The binder covers a long, mostly helical surface of the YgaB-like protein from Bacillales, where methionines, leucines and phenylalanines lie among glutamines and charged side chains.

Target sequence: MAVFEELVGRQMKIMDKLLALQSDIERCQEFEKTLTALGEMEELEALQKEIACKKRELDEIQELFQKQTKQVIMTFQKLEEPSSL

The starting design is a 69-residue minibinder with two helices: MSEEEIKEIRKRIREALREMREWLEILLELVEEAKANEDTDSSFFRKARKVFDRIEELLKELIELRKEQ

Co-folded model of the target and the binder:
């Protein structure tokens, strides 16, 4: 039970990070529209690089969430099995 | 892709993420209840299995939504 609880807690923290990063990317993309409209090309280029970096981080964190979700499910299945050792 | 389609996909992504987090919170509450009762029974495992089934559904949906972005 203690290991399972810890794994679920880790998934909660990863989910919080995913939500925050998704929101941050959306805000950056809205600002990107503003800079495009203003013609601020130097600042736009810098922002686009930042967005790409954040999107790569999002992909990495989502992959981690998927892998660790499988680990949580496997741990749960072991708790459910009557013959688990 | 139109602005309206982009906003709808973003909304669906946020909704899927938020729902998964809510189900993880429910799972932690189930664990706390099991600890308070000093027992894990068939009711706990049945409820926890439903949580994982839903999370897996949402994860599949999230993966498909991100492909559309």
């Amino acid at each position: 039970m203690a290991v399972f609880e810890e794994l679920v807690g880790r998934q909660m923290k990863i989910m919080d990070k995913l939500l925050a990063l998704q929101s941050d990317i959306e805000r950056c993309q809205e600002f990107e529209k503003t800079l495009t409209a203003l013609g601020e090309m130097e600042e736009l280029e810098a922002l686009q690089k930042e967005i790409a970096c954040k999107k790569r981080e999002l992909d990495e964190i989502q992959e981690l969430f998927q892998k660790q979700t499988k680990q949580v499910i496997m741990t749960f299945q072991k708790l459910e099995e009557p013959s688990s050792l | 892709m139109s602005e309206e389609e982009i906003k709808e996909i973003r909304k669906r992504i946020r909704e899927a993420l938020r729902e998964m987090r809510e189900w993880l919170e429910i799972l932690l509450e189930l664990v706390e209840e099991a600890k308070a009762n000093e027992d894990t029974d068939s009711s706990f495992f049945r409820k926890a299995r439903k949580v994982f089934d839903r999370i897996e559904e949402l994860l599949k949906e999230l993966i498909e939504l991100r492909k559309e972005q």

Every structure and binding effect described here is computed, and none has been measured in a laboratory. Each step applies several edits to the running best, initially the starting design, and is compared with it. Residues belong to the binder unless marked as the target's.

## Step 1: Positions 10, 45 and 52

What does R10→E + F45→Q + F52→L do?

Prediction: The rank is about unchanged, and the starting design stays. E10 loses arginine's salt bridge to target E30 and sits near the like-charged target E26, but K7 picks up the bridge. Q45 trades hydrophobic contacts for a hydrogen bond to the backbone of target L79. L52 keeps target F76 while releasing target F4, V72 and I73.

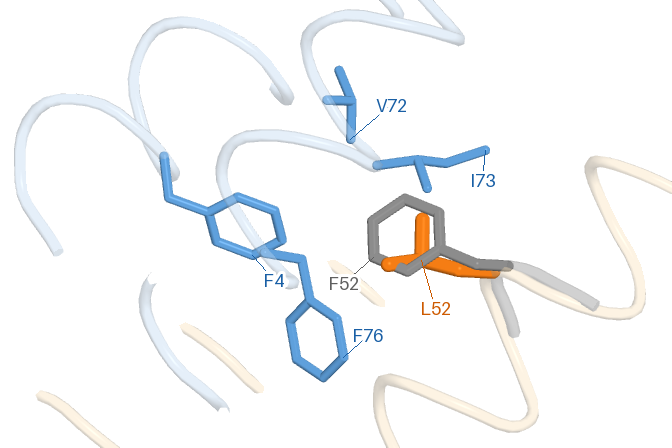
F52→L beside target F4, V72, I73 and F76, with the old side chain gray, the new one orange and target residues blue. Throughout, dashed lines are the polar contacts of just the one model drawn; only those that persist from model to model count as bonds in the text.

## Step 2: Positions 13, 24 and 31

How does I13→L + L24→G + V31→A fare?

Prediction: It ranks far lower, and the binder cannot be placed reliably. In the running best, these first-helix residues meet target Q22 (I13), target Q11, M12 and F65 (L24), and target M1, F4 and E5 (V31). Glycine and alanine probably strip away needed hydrophobic bulk, and glycine may also loosen the helix.

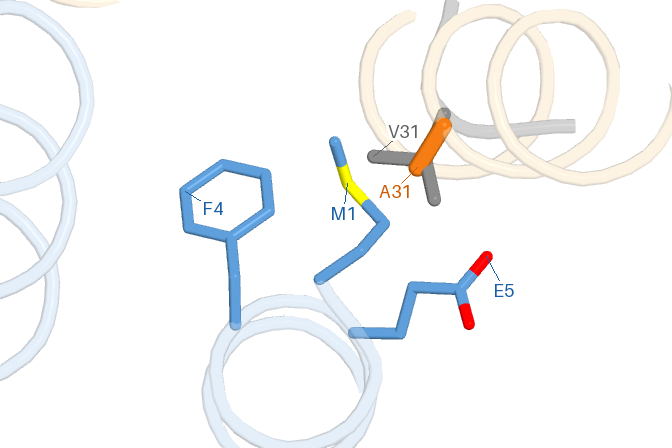
V31→A with target M1, F4 and E5.

## Step 3: Positions 13, 35 and 56

What follows from I13→V + K35→L + E56→G?

Prediction: The predicted effect is strongly negative. V13 still meets target Q22, but L35 cannot keep lysine's salt bridge to target E5, and G56 loses contact with target I73. The missing charge pair and a flexible glycine inside the second helix are both plausible causes.

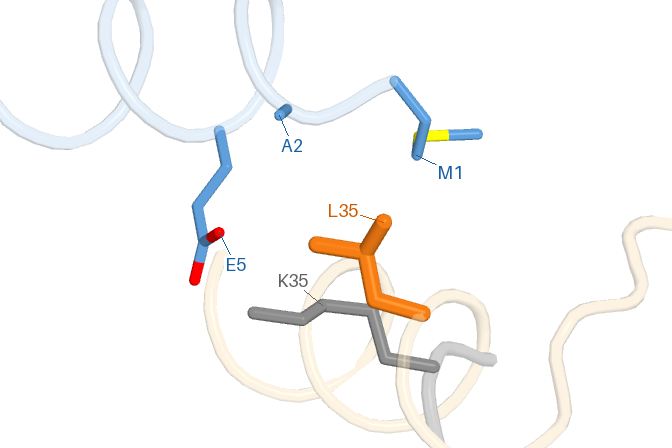
K35→L with target M1, A2 and E5.

## Step 4: Positions 13, 14 and 40

Where does I13→L + R14→K + T40→V rank?

Prediction: It ranks lower than the running best. K14 preserves the salt bridge to target E26, and V40 in the loop still touches target M1. L13, however, only grazes target Q22, hinting that isoleucine's shape fits better there, though the edit is not isolated.

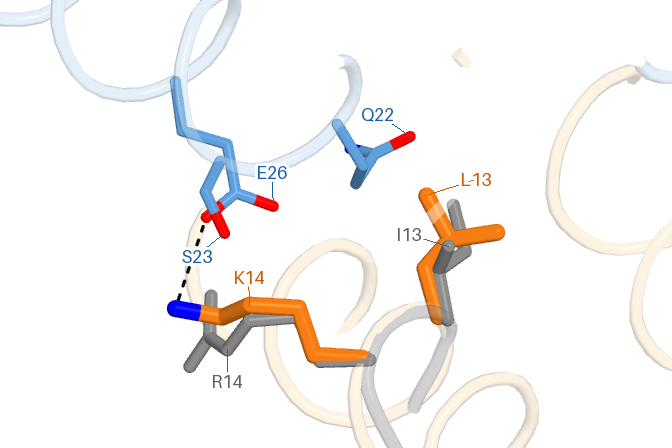
R14→K + I13→L with target Q22, S23 and E26.

## Step 5: Positions 17, 25 and 27

What happens with L17→Q + E25→Y + L27→V?

Prediction: Predicted affinity is lower. L17 lies against target M15, L18, L19 and Q22, whereas Q17 keeps only target L18 and a hydrogen bond to target Q22. A polar amide probably suits this greasy patch poorly. Y25 stays on target M12, and the shorter V27 loses target V8.

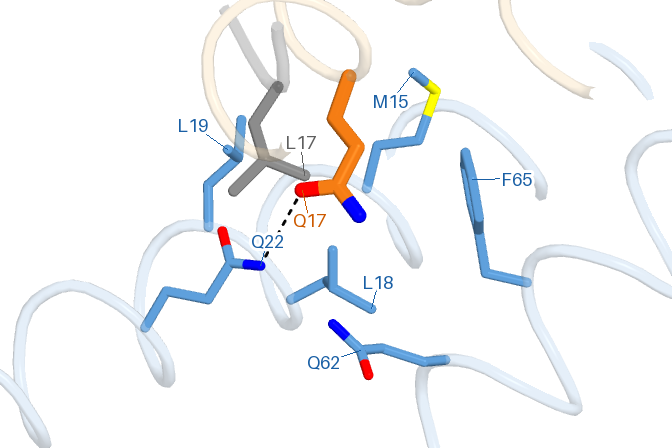
L17→Q with target M15, L18, L19 and Q22.

## Step 6: Positions 17, 45 and 63

How does L17→Y + F45→M + I63→V compare?

Prediction: It scores below the running best. Y17 and M45 keep their predecessors' partners, while V63 leaves target Q66 and just brushes target Q62. Nearby, R66 exchanges a hydrogen bond to target Q22 for a salt bridge to target D59. These mixed changes do not clearly explain the drop.

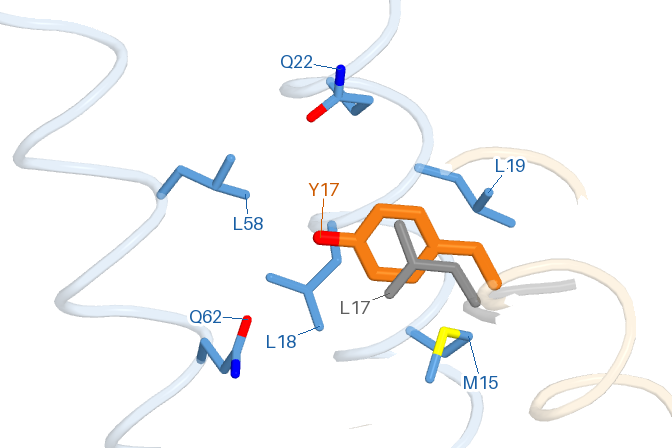
L17→Y with target M15, L18, L19 and Q22.

## Step 7: Positions 17, 21 and 62

What is the effect of L17→F + R21→K + L62→F?

Prediction: Predicted affinity is far lower. Although larger than leucine, F17 loses target M15 and Q22. K21 keeps the salt bridge to target D16 but leaves target M15 and L19, and F62 stays on target Q62. The two rigid rings may fit this region less well than the leucines they replace.

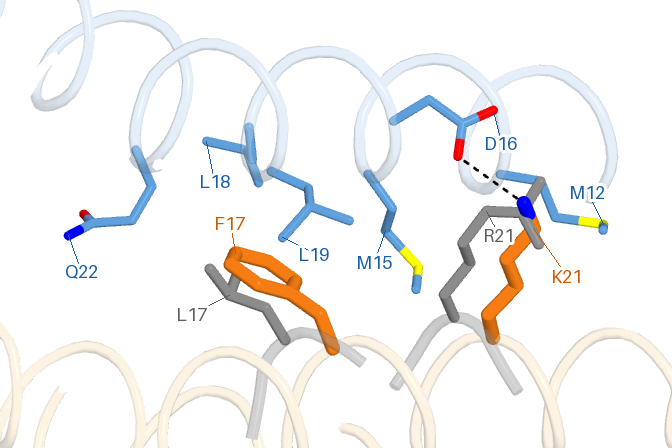
L17→F + R21→K with target M12, M15, D16, L18 and L19.

## Step 8: Positions 17, 35 and 44

What does L17→I + K35→N + F44→Y do?

Prediction: The predicted effect is negative. I17 holds the hydrophobic patch but no longer reaches target Q22. N35 gives up the salt bridge to target E5, and Y44 leaves target M1, as does T40. Each replacement for L17 has accompanied a drop, suggesting a preference for leucine, though other edits always share the blame.

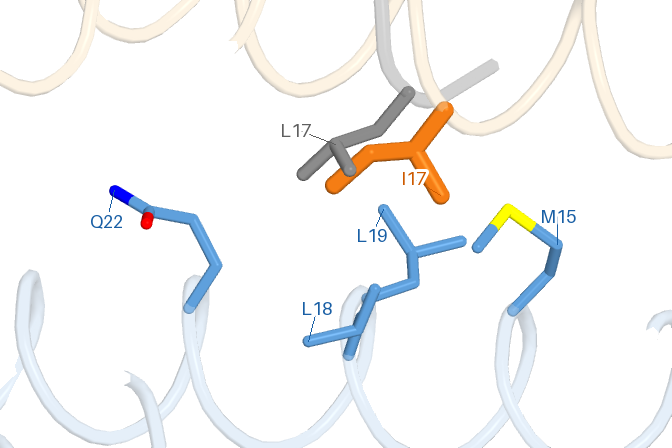
L17→I with target M15, L18, L19 and Q22.

## Step 9: Positions 27, 56 and 59

How does L27→F + E56→T + L59→Q fare?

Prediction: It scores about level, so the starting design remains the running best. F27 adds target V72 to leucine's contacts with target F4 and V8, while T56 makes only faint contact with target I73 and T69. Q59 lies against target F65 and Q66 as leucine does. Gains and losses may cancel.

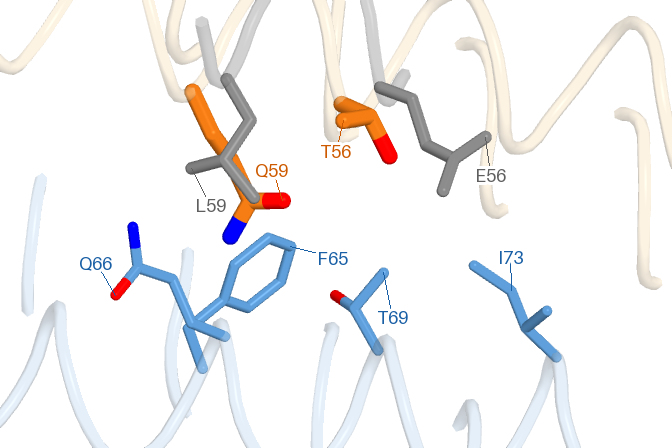
L59→Q + E56→T with target F65, Q66, T69 and I73.

## Step 10: Positions 10, 52 and 59

Where does R10→N + F52→L + L59→Q rank?

Prediction: It ranks higher and becomes the running best, carrying all three edits forward. N10 gives up the salt bridge to target E30 but removes a positive charge near target K33, and it hydrogen-bonds to target Q22 as well as Q29. L52 retains only target F76, and Q59 adds a hydrogen bond to target T69. Neutral amides plausibly suit these polar spots. The edits at 52 and 59 each appear in an earlier tie, which points toward N10 or the combination without settling it.

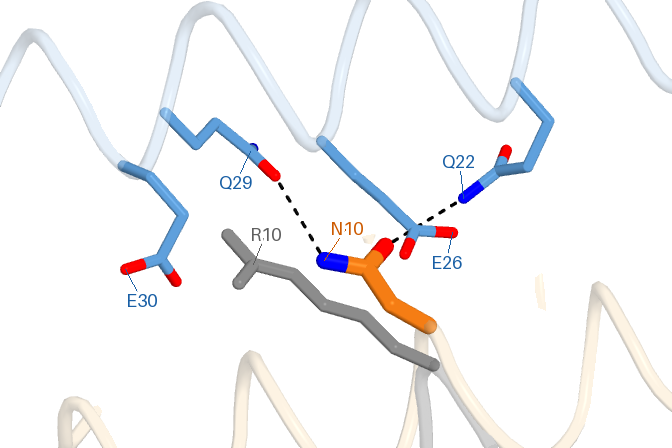
R10→N with target Q22, E26, Q29 and E30.

## Step 11: Positions 27, 56 and 69

What happens with L27→F + E56→K + Q69→E?

Prediction: The design scores below the new running best. F27 again reaches target V72, and K56 keeps target I73. At the binder's tip, E69 loses glutamine's hydrogen bond to target Q22 and hardly meets target K55, despite their opposite charges. That loss may contribute, as may the charge reversal at 56.

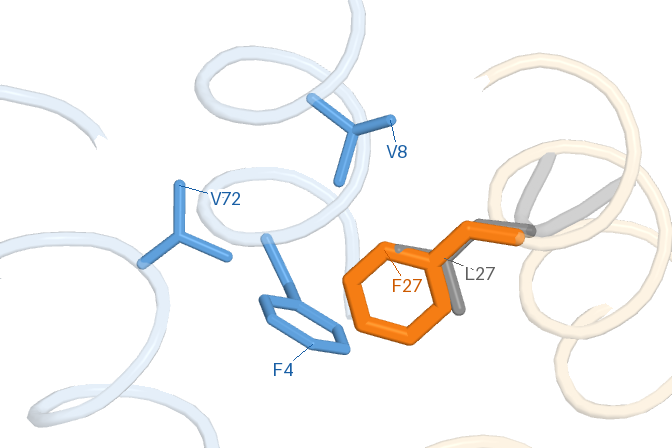
L27→F with target F4, V8 and V72.

## Step 12: Positions 21, 40 and 51

What follows from R21→K + T40→M + V51→A?

Prediction: The predicted effect is positive, and all three edits join the running best. Where T40 touches only target M1, the longer, flexible M40 also reaches target L79, a plausible source of the gain. K21 releases target L19 but keeps target M12 and M15 and the salt bridge to target D16. Position 51 has no lasting target contact before or after, so any effect there is probably indirect.

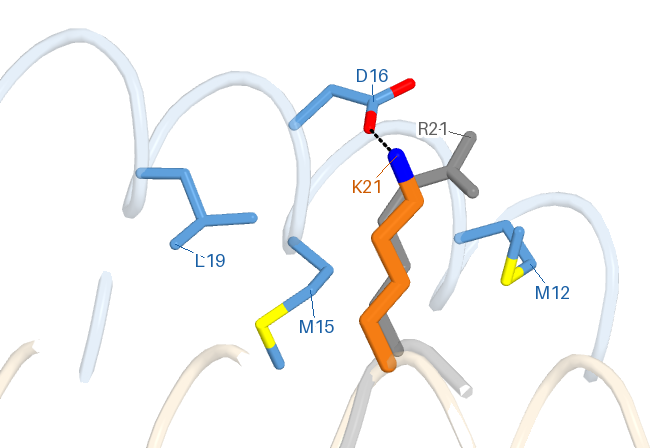
R21→K with target M12, M15, D16 and L19.

## Step 13: Positions 25, 28 and 40

How does E25→K + L28→E + M40→I compare?

Prediction: Predicted affinity is about the same, and the edits are not kept. K25 stays on target M12, and E28 shifts there from target V8. I40 loses target L79, while K21 regains target L19. Methionine's extra reach is therefore either dispensable or offset here.

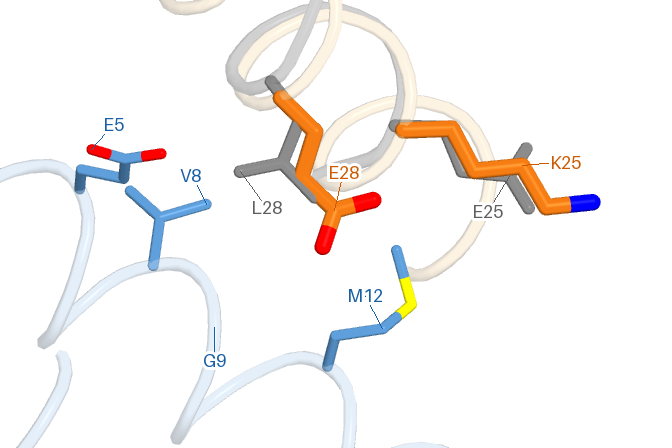
L28→E + E25→K with target E5, V8, G9 and M12.

## Step 14: Positions 3, 21 and 49

What is the effect of E3→Y + K21→S + R49→H?

Prediction: The predicted effect is roughly neutral, leaving the running best in place. S21 loses target M12 and the salt bridge to target D16. H49 replaces the salt bridge to target E80 with a hydrogen bond. Y3 touches target E30 as well as K33, which may compensate.

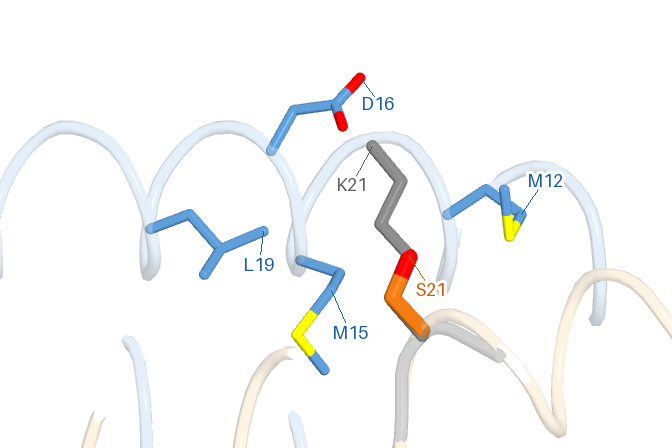
K21→S with target M12, M15, D16 and L19.

## Step 15: Positions 49, 59 and 69

What does R49→G + Q59→L + Q69→L do?

Prediction: The rank hardly moves, and nothing is carried forward. G49 loses the salt bridge to target E80, and L69 leaves target K55. L59 still covers target F65, Q66 and T69, without glutamine's hydrogen bond. New contacts from L28 to target M12 and from L52 to target F4 may balance these losses.

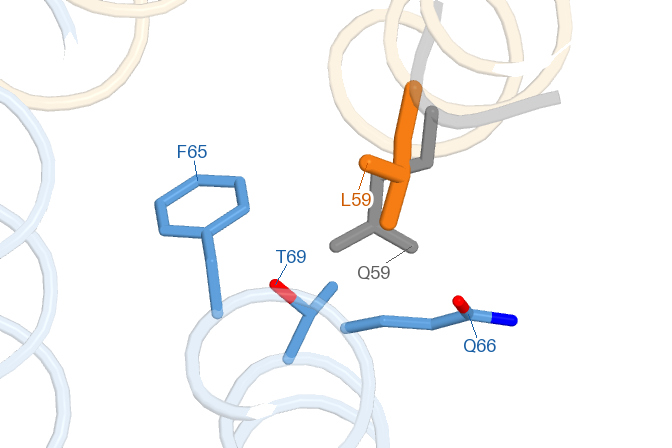
Q59→L with target F65, Q66 and T69.

## Step 16: Positions 20, 25 and 49

How does M20→L + E25→L + R49→Q fare?

Prediction: It scores about even with the running best, which stays. L20 takes over methionine's contacts with target M15 and F65, and L25 remains on target M12. Q49 keeps target F76 but drops the salt bridge to target E80, which again appears optional.

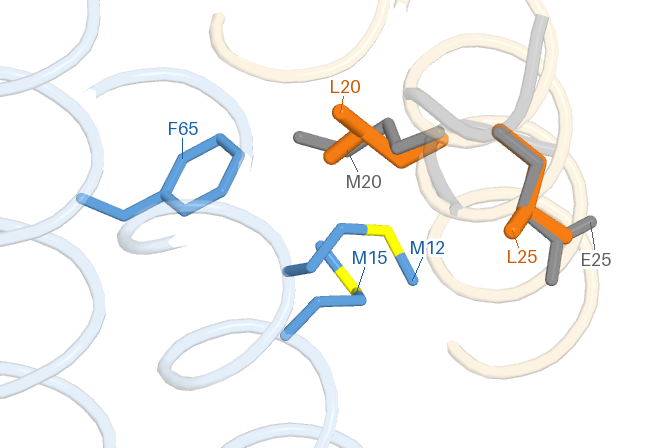
M20→L + E25→L with target M12, M15 and F65.

## Step 17: Positions 21, 31 and 59

What happens with K21→I + V31→L + Q59→I?

Prediction: It ranks far lower, and the modelled binder sits quite differently. Position 21 moves from around target M12 and D16 to target F4, I73 and F76. Position 31 leaves the target's N-terminal end for target M15, L18, F65 and Q66, while I59 lands on target E5. Extra bulk at 31, or losing polar contacts that set the alignment, may encourage the shift.

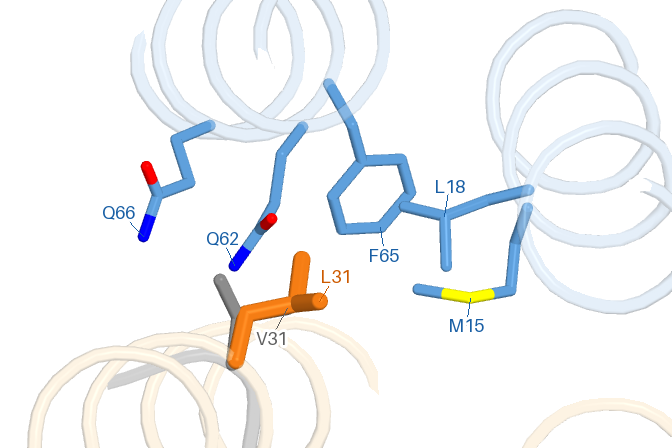
V31→L with target M15, L18, F65 and Q66, the old binder superimposed on the new pose.

## Step 18: Positions 45, 52 and 55

Where does F45→V + L52→Q + I55→Q rank?

Prediction: It ranks lower. V45 loses target F76 and L79, keeping only target E80. Q52 leaves target I73 and F76 for target V72 and a hydrogen bond to target Q11, while Q55 stays on target F65. Less hydrophobic cover over target F76 is a likely cost.

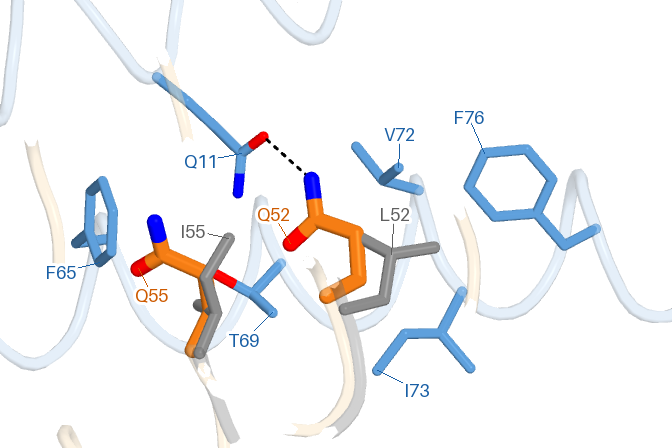
L52→Q + I55→Q with target Q11, F65, V72, I73 and F76.

## The design and its interface

The best design overall comes from step 12. It carries R10→N + R21→K + T40→M + V51→A + F52→L + L59→Q, ranks higher than the start, and has a confidently predicted interface.

Final sequence: MSEEEIKEINKRIREALREMKEWLEILLELVEEAKANEDMDSSFFRKARKALDRIEELQKELIELRKEQ

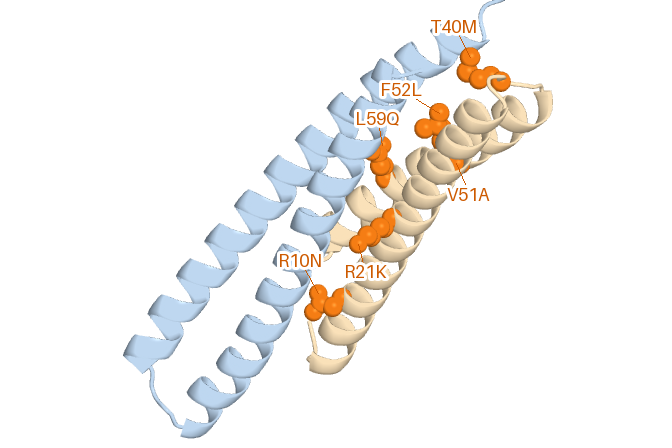
The whole final complex, with the target pale blue, the binder pale orange and side chains that differ from the start as orange spheres.

Because edits always come in groups, preferences at single positions are inferences. On the first helix, the predictions favor a ridge of medium-sized hydrophobic side chains: I13 against target Q22, L17 on target M15, L18 and L19, methionine or leucine at 20 and L24 over target F65, and V31 beside target M1 and F4. On the second helix, they favor hydrophobic cover for target F76, supplied by F45, A48 and L52. In the loop, M40 spans target M1 and L79, though isoleucine appears tolerated.

Around this core, the favored design places neutral amides at 10 and 59, hydrogen-bonding to target Q22, Q29 and T69, although leucine also serves at 59. Positive side chains at 14, 21, 35 and 49 pair with target E26, D16, E5 and E80, respectively. Both steps that replace K35 rank lower, whereas the bridges from 21 and 49 can be lost without a clear cost.

The predictions disfavor combinations that replace I13, L17 or V31, put glycine at 24 or 56, or withdraw both 45 and 52 from target F76.